# Nanobody substitutions against a cyanobacterial DUF2087 protein

The target is a DUF2087 domain-containing protein from Cyanophyceae.

Target sequence: MDTKQTVVDENSESWSSRILRNFLEKDNSDQILKEIPAQRKKRLVILQWLVEKFEVGVKYPESQVNATIKKYYPDYATLRRELIVNQLMQRQNGVYWRVAEG

Starting nanobody, numbered sequentially rather than by an antibody scheme: QVQLVESGGGLVQAGGSLRLSCAASGYSISSLAVGWFRQAPGKEREGVAAMFSLVRLSLYADSVKGRFTISRDKGKNTVYLQMDSLKPEDTATYYCAANTGLSEFNRYYHWGQGTQVTVSS

The predicted pose of the binder on its target:
Amino acid sequence: MDTKQTVVDENSESWSSRILRNFLEKDNSDQILKEIPAQRKKRLVILQWLVEKFEVGVKYPESQVNATIKKYYPDYATLRRELIVNQLMQRQNGVYWRVAEG
Amino acid sequence: QVQLVESGGGLVQAGGSLRLSCAASGYSISSLAVGWFRQAPGKEREGVAAMFSLVRLSLYADSVKGRFTISRDKGKNTVYLQMDSLKPEDTATYYCAANTGLSEFNRYYHWGQGTQVTVSS
């Protein structure tokens, strides 16, 4: 069993920072996703990090969504689908947009 | 500049309830990963609860699961910690803390000043 604090910060480290450290690697100033987490809670944290690369109020053709995601992970189609399934983005007629929180 | 202000602490008898508030300014709470931490005298600070608003994920320390609930009010730009069935062991200074975005690998957070919770037996 992992410690009680696998997703709970012990002192100054947040749960988000620990999850991101485990699944992202830094290449110079860029972050690159090493793998898509299998555990849903960890995957959701990665998806929130990923959707933040898109601006609310902007419409993106699919090719630009693909190009943006591909900067971070080669299998952009899987992540693009995950963004839709988890209602972080929506699409219509090949055009995508980030879902606003309010 | 993100600023966080905690409130709602106080003295309460065991079994009672309190609701803590963390009012944010300088950033929308919807864009923050917000956590609650606590520190009792002579003990290390520990994480209590966290909220990842965009993905609607809440996480809790085992010691508070089922008793504490983290929530938010977007209109007031505020995160809450509802604390029920309080025990003397919950006595601590409670802090809220937030990261702006989730791209940070370091441990630099924006922290509030803290609010005291005292649970008497």
């Amino acid at each position: 069993m992992d410690t009680k604090q696998t997703v709970v910060d012990e002192n100054s480290e947040s749960w988000s920072s620990r999850i991101l450290r485990n699944f992202l690697e830094k290449d110079n100033s860029d972050q690159i996703l090493k793998e898509i987490p299998a555990q849903r809670k960890k995957r959701l944290v990665i998806l929130q990090w990923l959707v933040e690369k898109f601006e609310v109020g902007v419409k993106y053709p699919e090719s630009q969504v693909n190009a943006t995601i591909k900067k971070y992970y080669p299998d952009y189609a899987t992540l693009r689908r995950e963004l839709i399934v988890n209602q972080l983005m929506q699409r219509q007629n090949g055009v995508y947009w980030r879902v606003a929180e309010g | 500049q993100v600023q966080l202000v905690e409130s709602g602490g106080g003295l309460v008898q065991a079994g009672g309830s309190l609701r803590l508030s963390c009012a944010a300014s300088g950033y929308s709470i919807s864009s923050l990963a917000v956590g609650w931490f606590r520190q009792a005298p002579g003990k290390e600070r520990e994480g209590v609860a966290a909220m990842f608003s965009l993905v609607r994920l809440s996480l809790y320390a085992d010691s508070v699961k089922g008793r504490f609930t983290i929530s938010r009010d977007k209109g007031k730009n505020t995160v809450y910690l509802q604390m029920d069935s309080l025990k003397p062991e919950d006595t601590a200074t409670y802090y809220c803390a937030a990261n702006t975005g989730l791209s940070e690998f370091n441990r630099y957070y924006h922290w509030g000043q803290g609010t005291q919770v005292t649970v008497s037996s």

Every structure here, and every gain, loss or tie, is computed rather than measured.

## 1. Ala33Asn, Leu59Phe, Phe105Glu

In the starting binder, CDR1 Ala33 grazes target Ser16, CDR2 Leu59 rests on target Trp15 and Lys41, and CDR3 Phe105 has no lasting contact.

log: mut=Ala33Asn/Leu59Phe/Phe105Glu vs ref=starting design -> predicted far better.

The pose shifts. Asn33 and binder Ser53 hydrogen-bond to target Gln48, Phe59 adds target Ile19 and Val45 to the leucine's partners, and Glu105 finds no steady partner. Fuller hydrophobic coverage and the new polar bonds may both help, though their effects cannot be separated. This variant becomes the current lead.

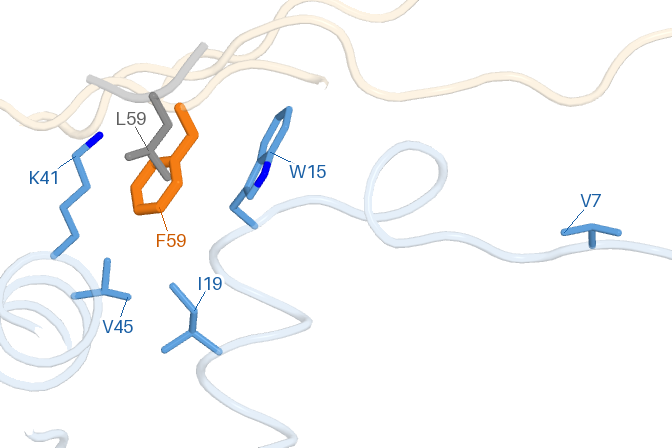
Leu59Phe beside target Trp15, Ile19, Lys41 and Val45, with the old side chain gray, the new one orange and target residues blue. The close-ups each come from a single predicted structure, whose polar contacts are dashed; some don't hold up in repeat predictions, and the text doesn't count them.

## 2. Leu102Trp

Binder Leu102, in CDR3, sits among target Leu20, Val45, Gln48 and Trp49, its backbone hydrogen-bonded to target Glu52. The Leu102Trp variant is predicted to bind far less avidly than the current lead. No reliable bound arrangement emerges, possibly because the indole is too bulky for a space that accommodates leucine. Leu102 stays.

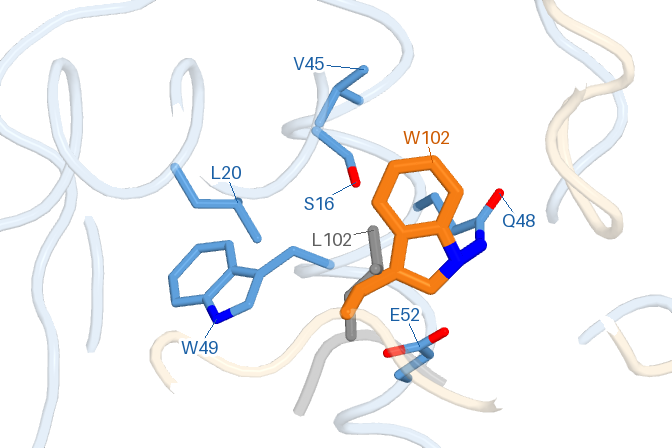
Leu102Trp among target Leu20, Val45, Gln48, Trp49 and Glu52.

## 3. Leu54Ile, Val55Pro, Phe59Leu

In CDR2, Leu54 touches target Gln48 and Glu101 and makes a backbone hydrogen bond to that glutamine. Val55 meets target Leu44 and Leu88, and Phe59 covers the patch around target Trp15. So, this variant versus the current lead: predicted binding is far weaker.

Its placement is too uncertain to assign contacts. Proline removes a backbone NH and may distort the loop, while Leu59 gives up the aromatic ring, but no single cause is isolated. All three are dropped.

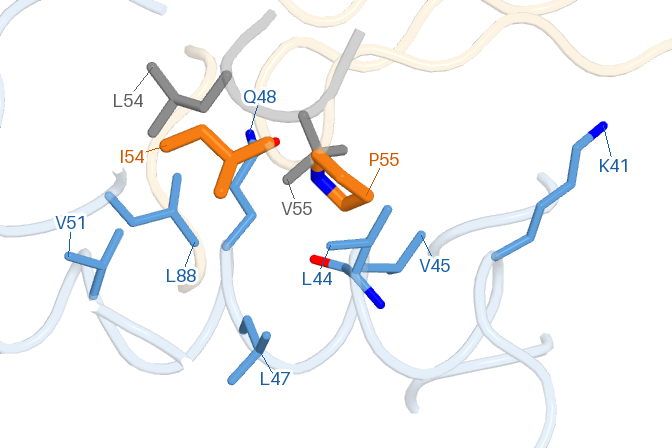
Leu54Ile and Val55Pro, laid onto the earlier pose, near target Leu44, Gln48 and Leu88.

## 4. Glu104Pro

Binder Glu104, in CDR3, has no stable partner. When introduced into this binder, Glu104Pro improves predicted binding.

In a shifted pose, Pro104 nestles against target Leu20, Arg21, Leu24 and Gln31, with a backbone hydrogen bond to Arg21. Binder Asn106 and Tyr108 gain contacts with target Ser17 and Ser14, respectively, while binder Leu102 and Arg107 lose some. The compact ring probably suits this partly hydrophobic surface and may steady the loop. Pro104 is carried forward.

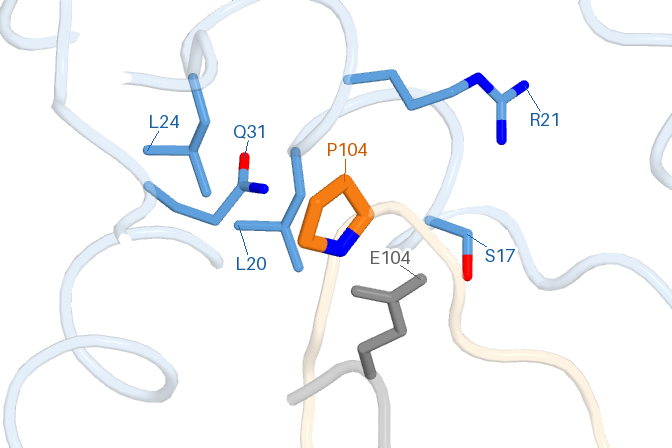
Glu104Pro, with the old binder laid onto the new pose, beside target Leu20, Arg21, Leu24 and Gln31.

## 5. Pro104Trp

Tryptophan replaces the binder proline that contacts target Leu20, Arg21, Leu24 and Gln31.

log: mut=Pro104Trp vs ref=current lead -> predicted worse.

Trp104 lies against target Leu24, Glu25, Lys26 and Gln31, and its backbone now bonds to Gln31. These contacts apparently fail to make up for leaving target Leu20 and Arg21 and accommodating a much larger ring. Pro104 remains.

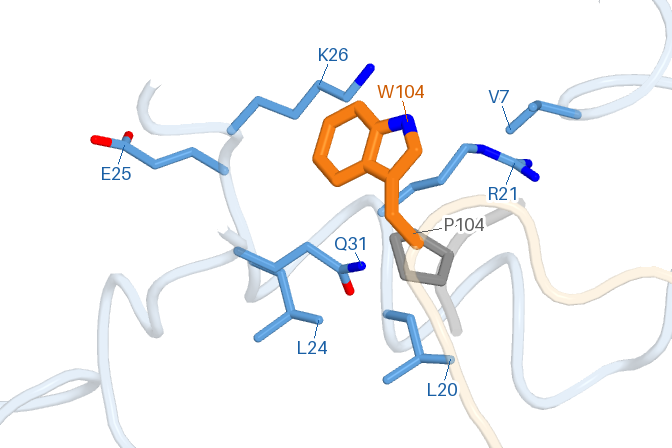
Pro104Trp near target Leu20, Arg21, Leu24, Glu25, Lys26 and Gln31.

## 6. Leu57Ile, Ser103Ile, Tyr108Phe

CDR2 Leu57 leans on target Lys41 and Leu44. In CDR3, Ser103 skims target Ser17 and Leu20, and Tyr108 contacts target Ser14. This variant is expected to bind far less avidly than the current lead.

The complex cannot be modelled with confidence. Branching near the backbone at 57, added bulk at 103 or the missing hydroxyl at 108 could each contribute. None is kept.

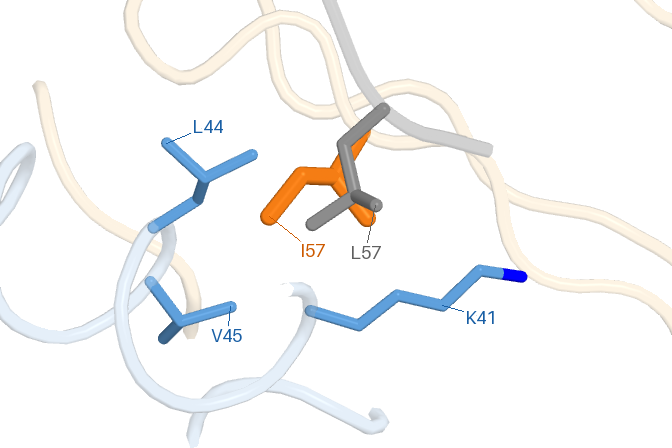
Leu57Ile, superimposed on the earlier pose, beside target Lys41, Leu44 and Val45.

## 7. Leu102Asn, Ser103Asp, Pro104Asp

In this CDR3 stretch, Leu102 contacts target Ser16, Gln48 and Trp49, Ser103 brushes target Ser17 and Leu20, and Pro104 occupies the patch around target Leu24. So, this variant versus the current lead: computed binding is far weaker.

No dependable pose results. Polar and charged groups are costly to remove from water, so they probably make poor replacements for two nonpolar contact residues. The lead is unchanged.

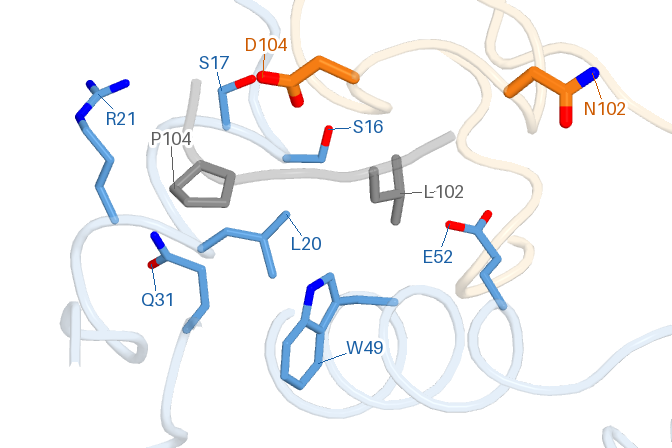
Pro104Asp and Leu102Asn, placed on the earlier pose, near target Leu20, Arg21, Gln31 and Trp49.

## 8. Pro104Ile, Tyr108His

Binder Pro104 touches target Leu20, Arg21, Leu24 and Gln31, while binder Tyr108 meets target Ser14. Introduced together, these substitutions leave predicted binding about the same.

The pose moves: Ile104 only grazes target Lys26, Ser29 and Gln31, and His108 has no persistent contact. Binder Leu102 and Arg107 now reach target Leu20, which may compensate. Proline thus seems replaceable in this setting, but neither substitution is adopted.

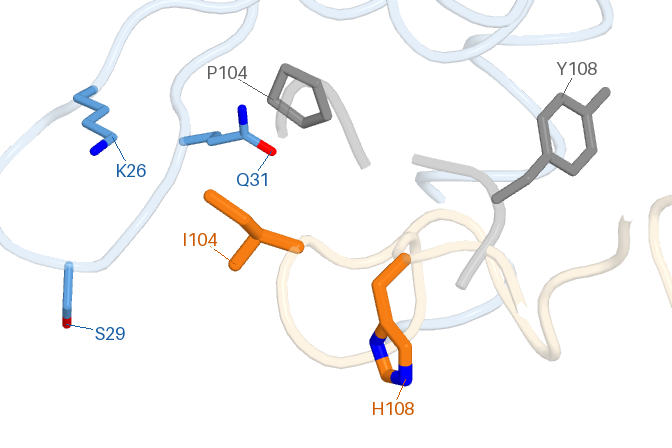
Pro104Ile and Tyr108His, with the old binder laid onto the new pose, and target Lys26, Ser29 and Gln31.

## 9. Ser58Glu

CDR2 Ser58 hydrogen-bonds through its backbone to target Lys41.

log: mut=Ser58Glu vs ref=current lead -> predicted better.

Glu58 keeps that bond and adds none, so the contacts do not explain the gain. Longer-range attraction to the basic stretch around target Lys41 is one possibility. Glu58 joins the lead.

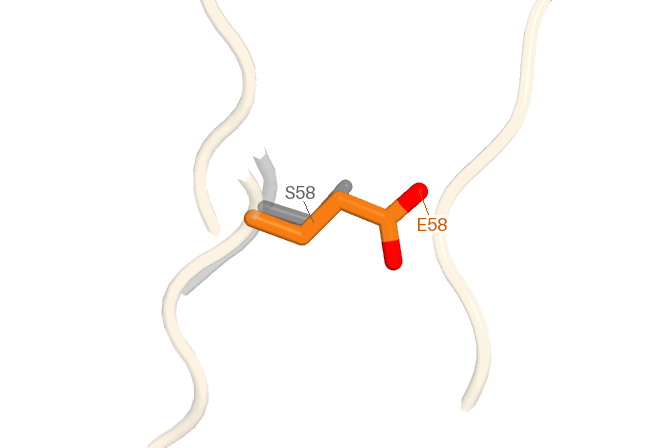
Ser58Glu, with no target residue close enough to be drawn.

## 10. Val55Thr, Thr100Lys, Asn106Gly

CDR2 Val55 lies against target Leu44, Gln48 and Leu88. In CDR3, Thr100 just reaches target Glu52, and the Asn106 backbone bonds to target Ser17. The variant is predicted to bind less avidly than the current lead.

Thr55 preserves valine's contacts and adds a hydrogen bond to target Gln48. Lys100 forms no salt bridge with target Glu52, and Gly106 loses the backbone bond. A looser CDR3 may outweigh any benefit at 55. The set is discarded.

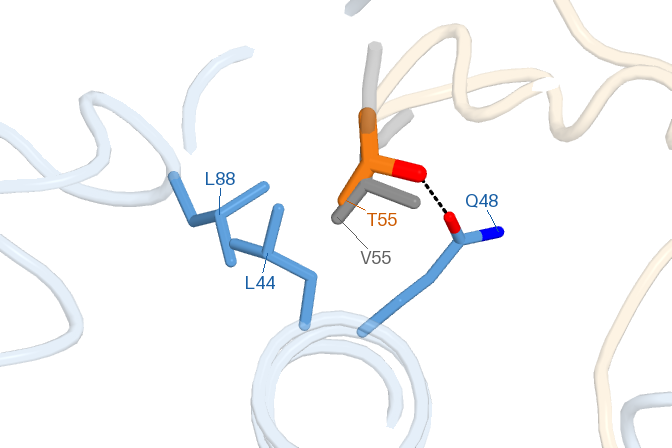
Val55Thr beside target Leu44, Gln48 and Leu88.

## 11. Ser53Gly, Leu54Gly, Asn106Gly

CDR2 Ser53 and the Leu54 backbone both hydrogen-bond to target Gln48, against which Leu54 also rests. The binder's Asn106 backbone bonds to target Ser17. So, the triple glycine variant versus the current lead: modelled binding is far weaker.

Gly53 and Gly54 make only glancing contacts, and binder Asn33 also loses its bond to target Gln48. Gly106 keeps its backbone bond this time. The dismantled network around Gln48 and added loop flexibility are plausible causes. The lead stands.

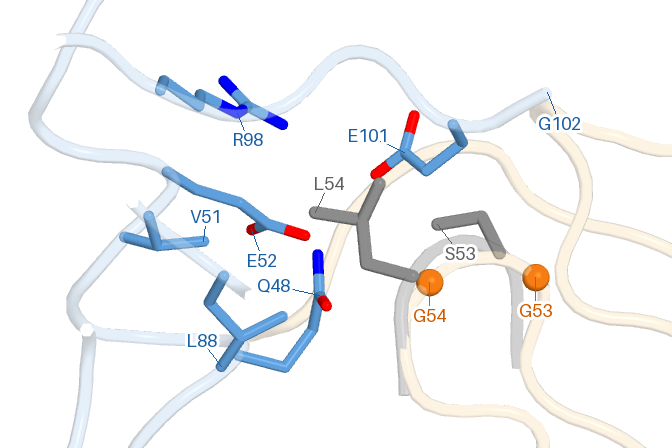
Leu54Gly and Ser53Gly near target Gln48, Leu88 and Glu101.

## 12. Phe52Leu, Ser53Gly, Gly101Tyr

In CDR2, Phe52 contacts target Ser16 and Ser53 bonds to target Gln48. CDR3 Gly101 brushes target Glu52. When introduced into this binder, the three substitutions improve predicted binding.

Leu52 reaches target Ser16 and Val45, although binder Phe59 leaves the latter. Gly53 gives up its hydrogen bond, and Tyr101 stays peripheral. Binder Ser30, Ser31 and Leu54 gain contacts with target Gly102, Ala100 and Glu101, respectively, so a better hold on the target's C-terminal tail may be responsible. Gly53 is evidently tolerable here, with Leu54 present. All three are kept.

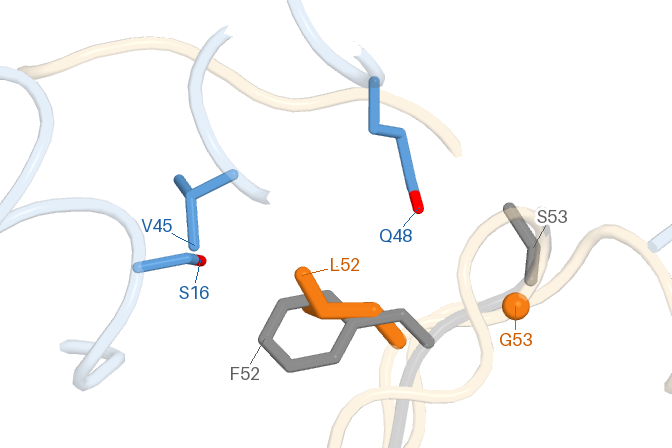
Phe52Leu and Ser53Gly beside target Ser16, Val45 and Gln48.

## 13. Ser31Gly, Leu52Thr, Arg107Phe

CDR1 Ser31 bonds to the backbone of target Ala100, and CDR2 Leu52 touches target Ser16 and Val45. CDR3 Arg107 rests on target Glu13, near the like charge of target Arg21.

log: mut=Ser31Gly/Leu52Thr/Arg107Phe vs ref=current lead -> predicted worse.

Thr52 hydrogen-bonds to target Gln48 and Phe107 meets target Val8, but binder positions 30 and 31 both lose their bonds to the tail. That loss, with reduced nonpolar contact at 52, may outweigh the relief of charge repulsion. None is retained.

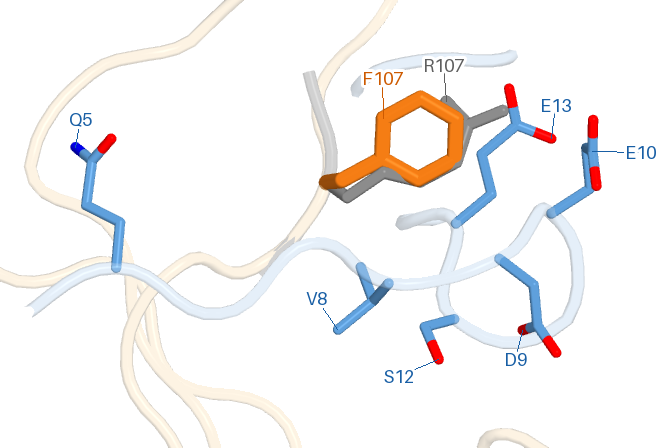
Arg107Phe near target Val8, Ser12 and Glu13.

## 14. Ser30Gly, Val55Thr

CDR1 Ser30 touches target Glu101 and shares a backbone-to-backbone hydrogen bond with target Gly102. CDR2 Val55 contacts target Leu44, Gln48 and Leu88. This variant is expected to bind more avidly than the current lead.

Gly30 keeps the backbone bond. Thr55, similar in shape to valine, holds the same contacts and again adds a hydrogen bond to target Gln48, although binder Leu54 loses its own. In the framework, Lys74 gains a salt bridge with target Glu101, and Arg45 a backbone bond to target Asn11. The added polar contacts probably help, but Thr55 also appears in variant 10 and cannot take sole credit. Both substitutions go forward.

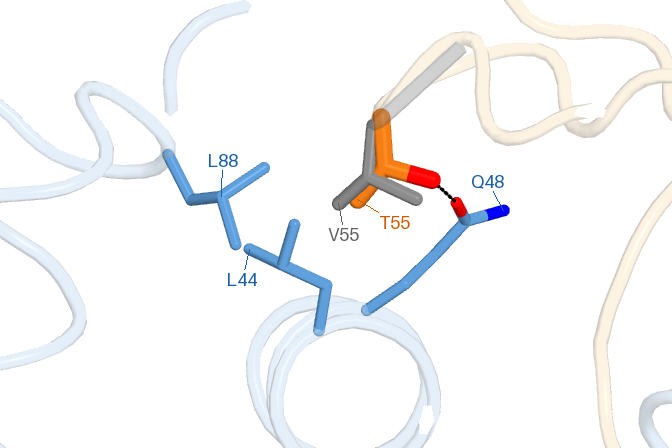
Val55Thr with target Leu44, Gln48 and Leu88.

## 15. Tyr101Arg

CDR3 Tyr101 makes only marginal contact with target Glu52. So, Tyr101Arg versus the current lead: they are predicted to bind about equally. Arg101 remains marginal, with no salt bridge, and binder Arg45 and Asn106 lose backbone bonds to the target at no evident cost. The side chain seems too little engaged for its charge to matter. Tyr101 stays.

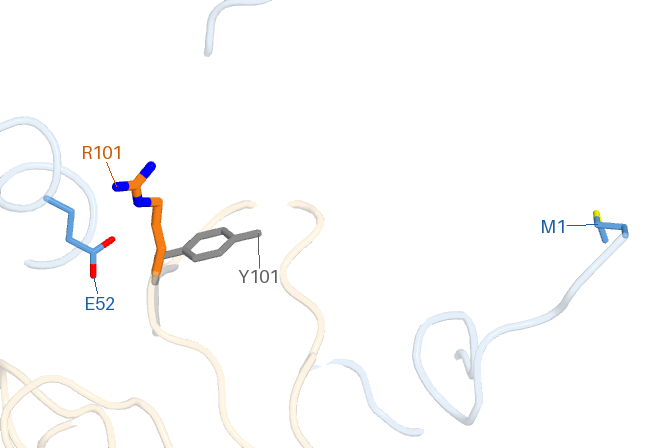
Tyr101Arg near target Met1 and Glu52.

## 16. Phe59Val, Tyr101Lys

Binder Phe59 covers target Trp15, Ile19 and Lys41, while binder Tyr101 skims target Glu52. Introduced together, these substitutions impair predicted binding.

Val59 reaches only Trp15, and Lys101 remains peripheral. Binder Ala50 loses target Trp15 and binder Glu58 loses its bond to target Lys41, despite some gains elsewhere. Since arginine is tolerated at 101, the smaller side chain at 59 is the likelier cause, though it is not tested alone. Both are dropped.

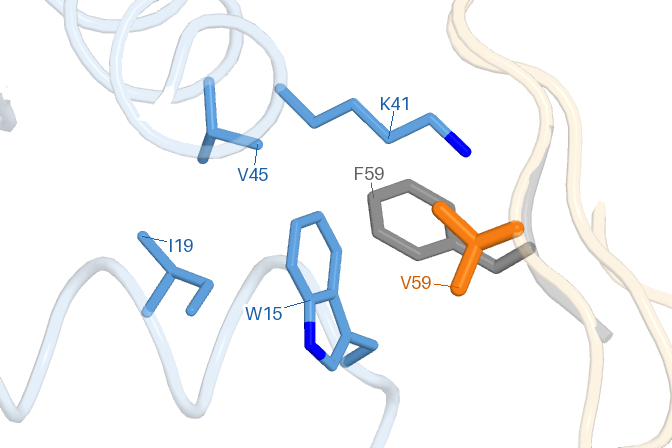
Phe59Val beside target Trp15, Ile19, Lys41 and Val45.

## 17. Tyr101Trp

A larger aromatic replaces binder Tyr101, which lies at the fringe of target Glu52.

log: mut=Tyr101Trp vs ref=current lead -> predicted roughly equivalent.

Trp101 makes the same faint contact, suggesting that the extra ring finds no surface to bury. The lead keeps tyrosine.

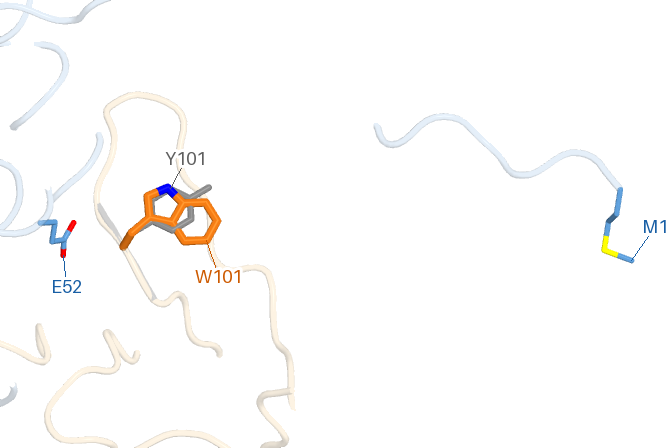
Tyr101Trp near target Met1 and Glu52.

## 18. Ser28Arg

CDR1 Ser28 hydrogen-bonds to target Glu101. The Ser28Arg variant is predicted to bind about as well as the current lead. Arg28 lies against that glutamate and forms a salt bridge, while binder Lys74 loses its bridge to the same residue. One ion pair apparently replaces another, and Ser28 is retained.

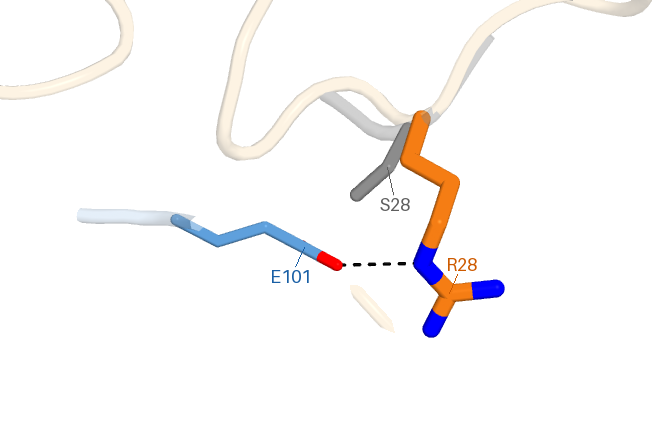
Ser28Arg beside target Glu101.

## The resulting design and what the target favors

The best design is variant 14, predicted to bind far better than the start. It carries Ser30Gly, Ala33Asn, Phe52Leu, Ser53Gly, Val55Thr, Ser58Glu, Leu59Phe, Gly101Tyr, Glu104Pro and Phe105Glu.

Final sequence: QVQLVESGGGLVQAGGSLRLSCAASGYSIGSLNVGWFRQAPGKEREGVAAMLGLTRLEFYADSVKGRFTISRDKGKNTVYLQMDSLKPEDTATYYCAANTYLSPENRYYHWGQGTQVTVSS

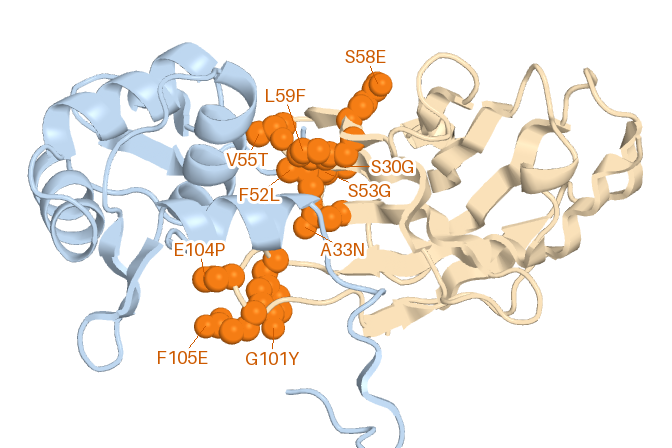
The whole final complex, with the target pale blue, the binder pale orange and side chains that differ from the start as orange spheres.

The predictions favor nonpolar side chains sized to their sites. In CDR2, these are aromatic Phe59 over target Trp15, Ile19 and Lys41, and leucines at 52, 54 and 57. In CDR3, they are Leu102 against target Gln48 and Trp49, and compact Pro104 by target Leu20 and Leu24.

They also favor small polar partners for target Gln48, here binder Asn33 and Thr55, along with glutamate at binder position 58. The target's tail is held by small CDR1 residues (Ser28, Gly30, Ser31) and basic framework residues (Arg72, Lys74). Among these preferences, single substitutions support only those at 58, 102 and 104; the rest are inferred from combined changes and modelled contacts.

The predictions argue against tryptophan at binder 102 or 104, and against combinations that make 102–104 polar and acidic, shrink 59, or put glycine at 54 or proline at 55. Extra charge or bulk at binder 101, or a second basic residue competing for target Glu101, brings no predicted gain.